The target was the ASCH domain-containing protein from Cylindrospermum stagnale.

Target sequence: MTINLAKKKQIPDPLISGIKTVTRRNWSLKTYQIITSAYDKGKKQHQAWTNCTFVPGAIQMGTITLTHRPYLEQLEDMPEEDVYHEGNLWESKIEFIQMLNFPLDEELCVVRFNFNQNILDNN

Starting binder: NFYGFFFKFTYLDDDESAYYMIRDEAKEFERAGGNRRKFLEHLLKEFKKQGDKFGVKAAERLLKQ

Co-folded model of the target and the binder:
């Protein structure tokens, strides 16, 4: 959604430009426990891959490095400034929440990161 | 529909971790309007190219569901 919205607004992909430093995922508790356990063991770097629906075959865009331990947060408790850090494609928290279309009390896994584009490793 | 990136976690070095993480990313993709089967088929192809045996096993398991 973020990349499609950026294309509609005719602006650069916020992940590639470095604006996007947080993402929200509706993962199961099991996946949340796996990622937080890995973080606690020092495994903070992950691969970022394209959405395969628009590009035949998934390709690696680069890497992300987590800057914080992932945590659960109710959507209504999202800081207003995260609208910018989610990609700066919305003018308000209300607009962002409407796009996500989750209940306000939905607990989402918040993942904070820096993105590094892997230009030298095209495989 | 494209929703930015998805994770491939570097700690997918066991069957259980690979299964749940890939399952949940596929569910996020599907919620965003994507085709779950195509997502898993694309991942399976890339995991085979990379020699990611845990990813392959997890994707094959999920495709049978």

All structures and binding changes here were computed, not measured, and each outcome reflects a prediction of how well that variant met the target.

## L12D/A59V

Binder residues L12, in a loop, and A59, in the third helix, had no steady contact with the target. The double swap gave a better predicted binder and became the template.

The pose shifted, and D12 formed salt bridges with target K41 and K43, while V59 stayed off the interface. An acid beside these lysines plausibly explained the gain, although neither swap was tested alone.

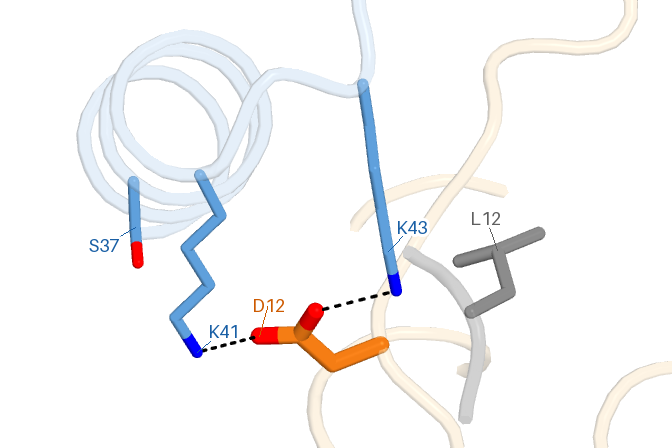
L12D near target S37, K41 and K43, with the old binder laid onto the new pose, the old side chain gray, the new one orange and target residues blue. Throughout, dashed lines are the polar contacts of just the one model drawn; a bond that most other predictions lack is treated as absent in the text.

## T10K

The binder's loop residue T10 lay against target K43 and hydrogen-bonded to the backbone of Q45 and to H46. With lysine there, the variant was neither a better nor a poorer predicted binder, and the template stayed.

K10 found no lasting partner, so the threonine's contacts seemed dispensable in this pose.

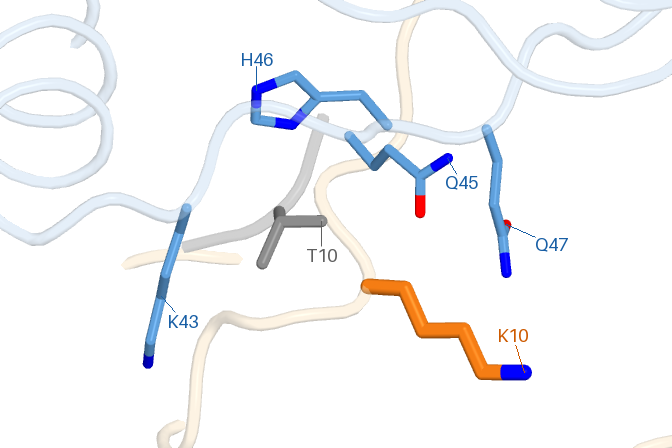
T10K beside target K43, Q45, H46 and Q47.

## E25D

In the binder's first helix, E25 formed a salt bridge with target R25, and both hydrogen-bonded to and rested on W27. Shortening it to aspartate made a poorer predicted binder, which was dropped.

The pose moved, and D25 only grazed target C52. Aspartate kept the charge but, one carbon shorter, probably lacked the reach for R25 and W27.

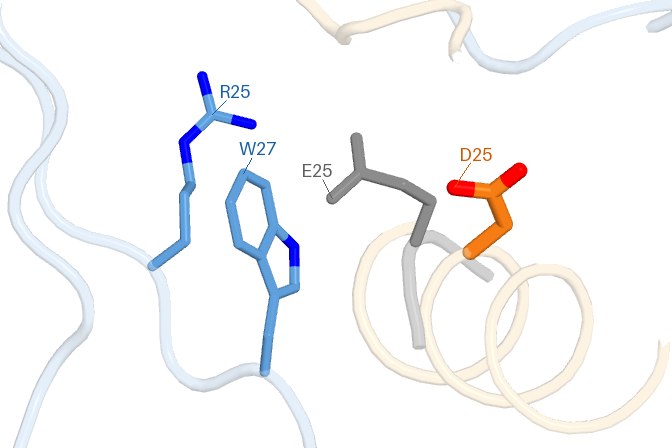
E25D with target R25 and W27.

## R31W

Further along that helix, R31 leaned on target F102. Tryptophan produced an equally good predicted binder and was not adopted.

W31 packed against target L100 and F102 and hydrogen-bonded to the L100 backbone. Elsewhere, binder E25 lost its salt bridge, so gains and losses may have cancelled.

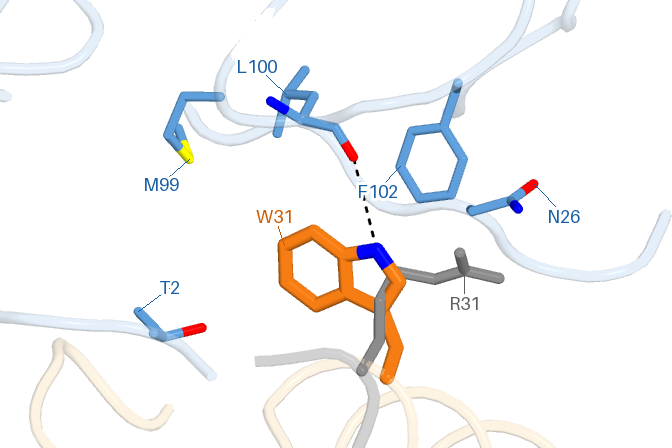
R31W among target T2, N26, M99, L100 and F102.

## F9K

F9, in the loop just after the binder's strand, nestled against target W27, I35 and H46. The lysine variant was a poorer predicted binder and was set aside.

K9 merely brushed target K43, the pose changed, and binder F6 lost its backbone pairing with target W49. A charged side chain probably could not replace the ring on this largely hydrophobic patch.

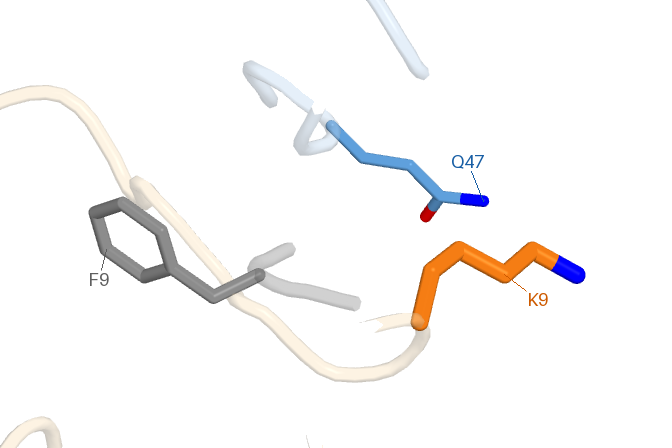
F9K near target Q47, with the old binder laid onto the new pose.

## Y20F

Y20, in the binder's first helix, rested on target K30 and I34, with a backbone hydrogen bond to T31. Removing its hydroxyl left a comparable predicted binder, and the template kept tyrosine.

F20 made the same contacts, suggesting that the hydroxyl contributed little.

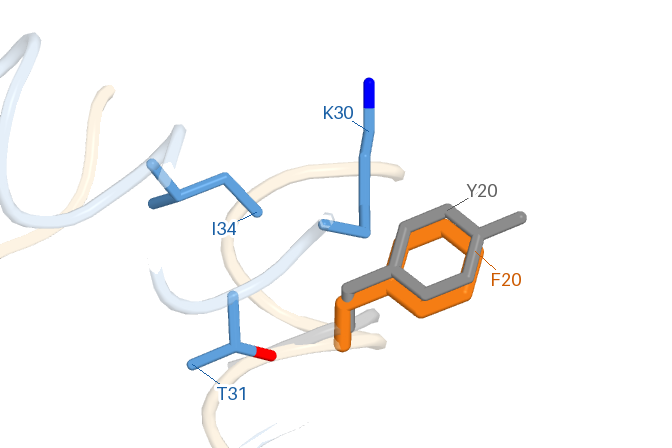
Y20F against target K30, T31 and I34.

## K8F/D24T

The binder's strand residue K8 touched target Q47 and paired with its backbone. D24, in the first helix, packed against target W27 and T31 and hydrogen-bonded to T31 and to both the side chain and backbone of S28. Together, the swaps yielded a far poorer predicted binder and were discarded.

In a shifted pose, F8 retained the backbone pairing and reached target T53. T24 held on to W27 and T31 but lost S28. Those missing bonds were a likely cause, though the variant could not separate the two swaps.

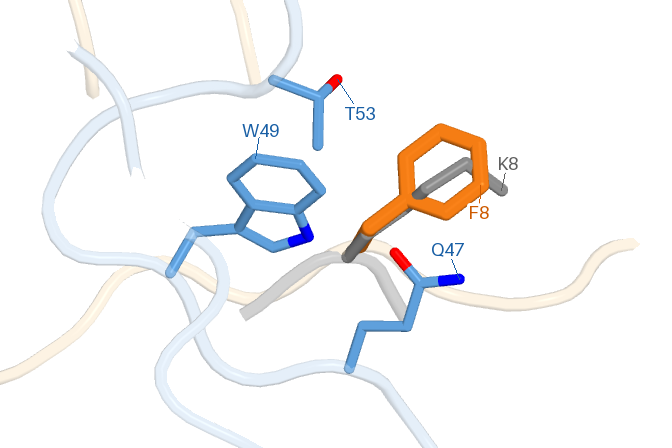
K8F with target Q47, W49 and T53.

## F54R

F54 sat in the binder's third helix, with no regular target contact. Arginine there made a better predicted binder, and the template now carried L12D/F54R/A59V.

R54 did not engage the target either. The pose adjusted, with binder F5 gaining target T23, A48 and I64 while binder F7 lost A48 and F113. Any benefit was presumably indirect, since the contacts at position 54 did not explain it.

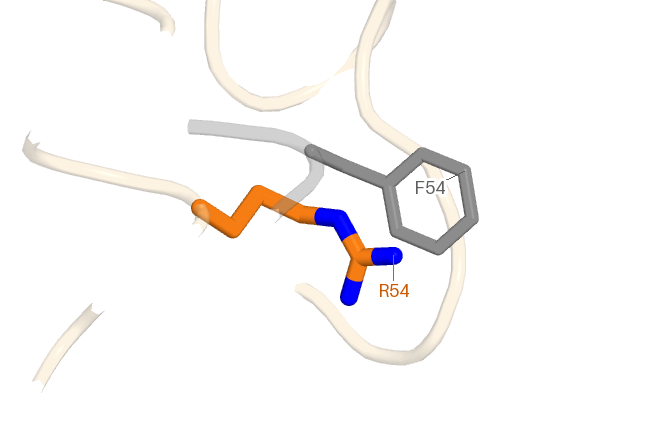
F54R, with no target residue close enough to be drawn.

## T10K/N35D

In this template, binder T10 hydrogen-bonded to the backbone of target Q45, while N35, in another loop, had no stable partner. The pair of swaps was rejected as a poorer predicted binder.

K10 only skimmed target A38 and K43, and D35 remained out of contact. The lost bond to Q45 may have mattered, but this variant alone could not clear N35D.

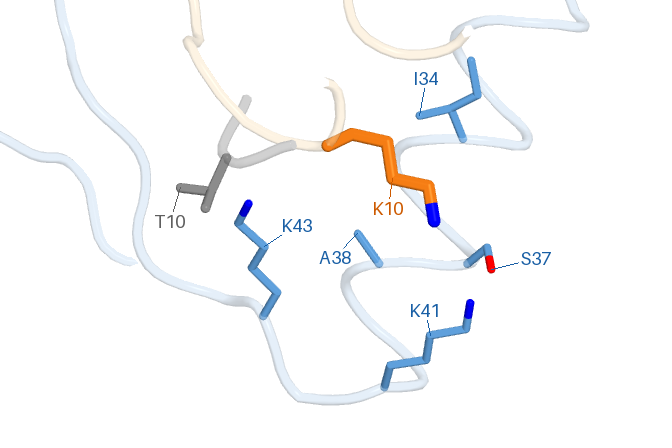
T10K near target I34, S37, A38, K41 and K43, with the old binder laid onto the new pose.

## T10K on the F54R template

Here the lysine swap came alone, again replacing the threonine bonded to target Q45. The result was a poorer predicted binder, so T10 stayed.

K10 hardly reached target H46, and binder F5 and F7 lost packing on target T23 and H46, respectively. N35D was therefore not needed for a decline. Since T10K had been neutral earlier, its cost apparently depended on the template's pose.

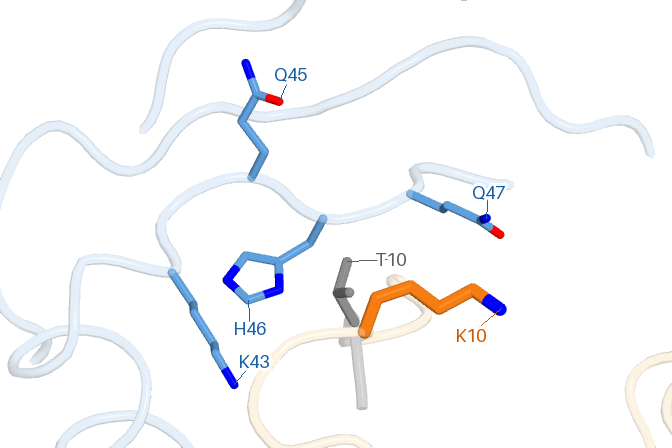
T10K alongside target K43, Q45, H46 and Q47.

## K8Q/E46D

Binder K8 paired with the backbone of target Q47 and lay across Q47 and W49. E46, in the binder's second helix, touched target W49 and I59. This combination was also a poorer predicted binder and went no further.

Q8 kept the pairing and added a hydrogen bond to W49, though it stopped packing on Q47, and D46 kept its partners. Nearby, binder F7 lost target H46 and binder T10 lost Q45. These small changes did not clearly implicate either swap.

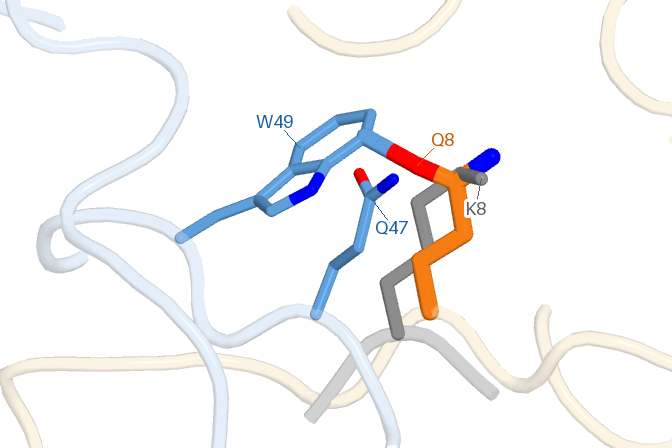
K8Q with target Q47 and W49.

## R23L

From the binder's first helix, R23 hydrogen-bonded to target S28. The leucine variant was about as good a predicted binder, leaving the template unchanged.

L23 made no persistent contact, and the pose shifted. The arginine's bond seemed expendable, perhaps because binder D24 also served S28.

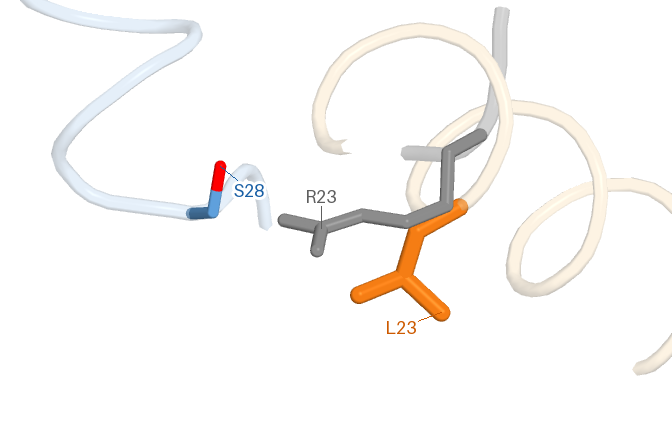
R23L beside target S28.

## F7K

F7, in the binder's strand, packed among target T23, W27, H46 and V111. Lysine turned the design into a far poorer predicted binder and was not kept.

K7 touched only H46. The strand slipped, so that binder F6 paired with target Q47 instead of W49, and binder K8 lost its pairing. The ring had probably anchored the strand in a pocket ill suited to a charge.

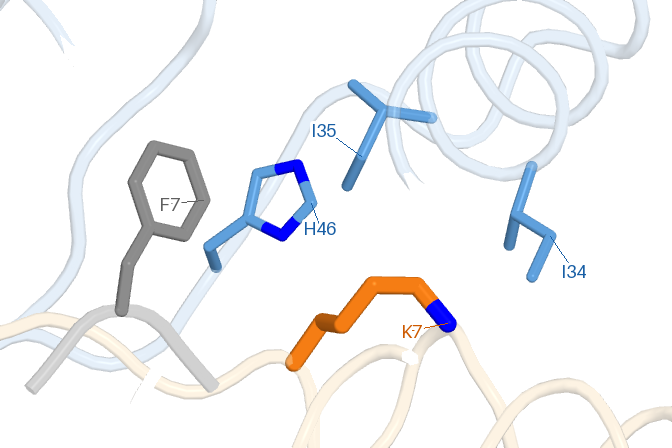
F7K near target I34, I35 and H46, with the old binder laid onto the new pose.

## K8F/T10F

These swaps replaced binder K8, which paired with target Q47 and rested on W49, and T10, which bonded to the target's Q45 backbone. As a predicted binder, the variant was level with the template and did not replace it.

Its pose was different, however. F8 packed against target W27, I35, H46, I64 and V111, much of the surface that binder F7 and F9 had covered, and F10 met target I34 and H46. The strand appeared to have found another way to put rings on that patch, at the expense of binder F5's contacts with target L15, T23 and A48.

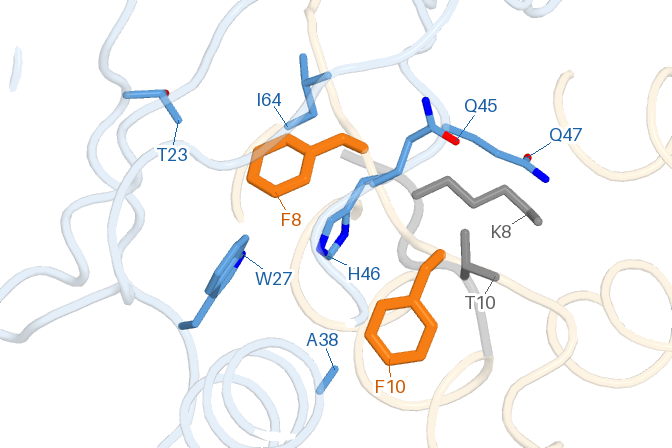
K8F/T10F among target T23, W27, A38, Q45, H46, Q47 and I64.

## Y20E

Binder Y20 still lay on target K30 and I34, with its backbone bonded to T31. Glutamate gave neither a better nor a poorer predicted binder and was not carried forward.

E20 lost I34 but retained K30 and the backbone bond. Taken with Y20F, this suggested that the position needed neither the hydroxyl nor the ring.

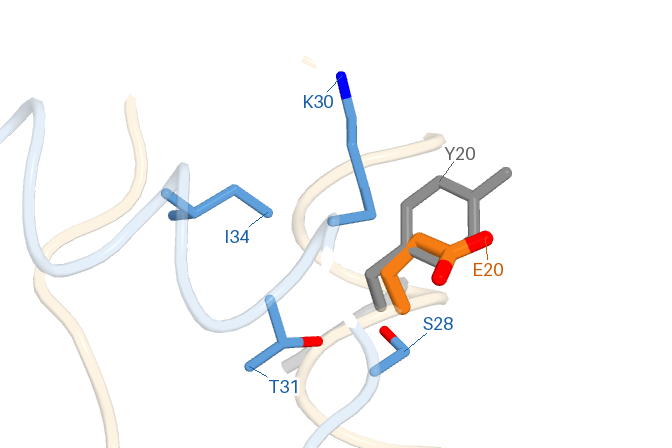
Y20E with target S28, K30, T31 and I34.

## F9E/D24S

Binder F9 was surrounded by target W27, T31, I34, I35 and H46, while binder D24 bonded to target S28 and T31 and packed on W27 and T31. A far poorer predicted binder emerged from these swaps, and the template stood.

E9 left the patch for target K43, S24 kept only a bond to T31, and the shifted strand lost its pairing with target W49. As with F9K, a charge seemed unable to substitute for the ring, though D24S may have shared the blame.

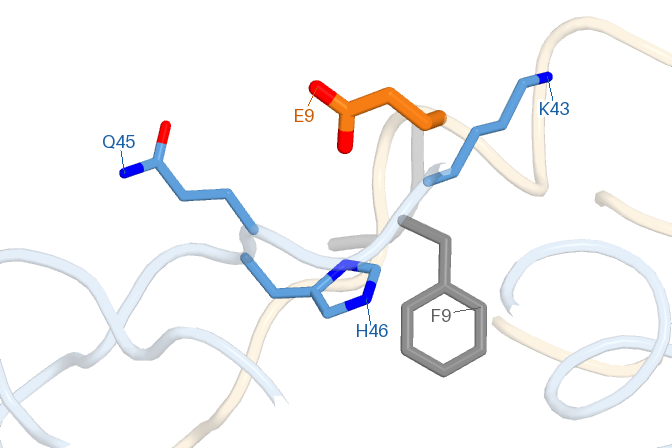
F9E near target K43, Q45 and H46, with the old binder laid onto the new pose.

## F29Y/R31P

In the binder's first helix, F29 touched target N51, while R31 rested on target F102 and hydrogen-bonded to the backbones of L100 and N101. The variant proved a poorer predicted binder and was left behind.

Y29 scarcely met N51, and P31 had no steady contact. Proline cannot donate hydrogen bonds and tends to disrupt helices, whereas the tolerated tryptophan had still gripped this target loop. That made R31P the likelier culprit, although it was never isolated.

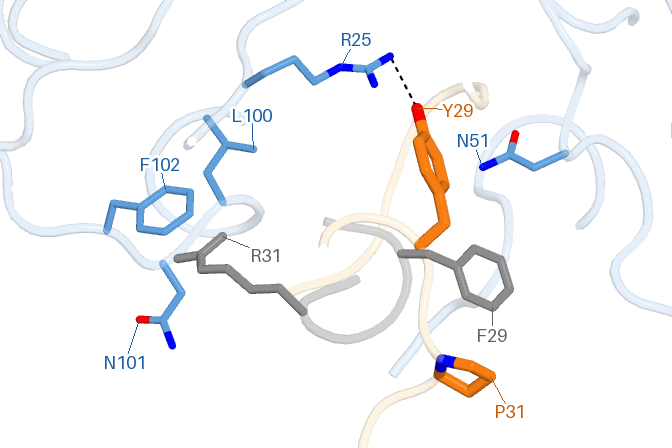
F29Y/R31P with target R25, N51, L100, N101 and F102.

## What the target wanted

The best design carried L12D/F54R/A59V. It was a better predicted binder than the start, with a confidently modelled interface.

Final binder: NFYGFFFKFTYDDDDESAYYMIRDEAKEFERAGGNRRKFLEHLLKEFKKQGDKRGVKAVERLLKQ

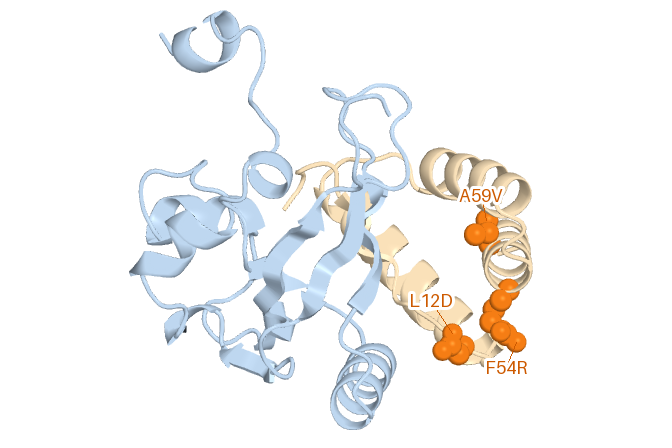
The whole final complex, with the target pale blue, the binder pale orange and side chains that differ from the start as orange spheres.

The predictions favored a binder strand paired with the target's own, through the backbones of binder G4, F6 and K8 and target N51, W49 and Q47. They favored large hydrophobic side chains at binder F7 and F9, covering the patch around target W27, I35, H46 and V111. Binder F5 packed beside them on target L15 and F113, though it was never swapped.

Along the binder's first helix, they favored glutamate at 25 to reach target R25 and W27, probably aspartate at 24 for target S28 and T31, and arginine or tryptophan at 31 against target F102. Binder positions 20 and 23 tolerated the swaps tried. D12 and R54 came with predicted gains, but neither held a steady target contact in the final model.

The predictions argued against charges at binder positions 7 and 9, a shorter acid at 25 and, on the final template, lysine at 10. Less certainly, because these swaps always came with another, they also argued against serine or threonine at 24 and proline at 31.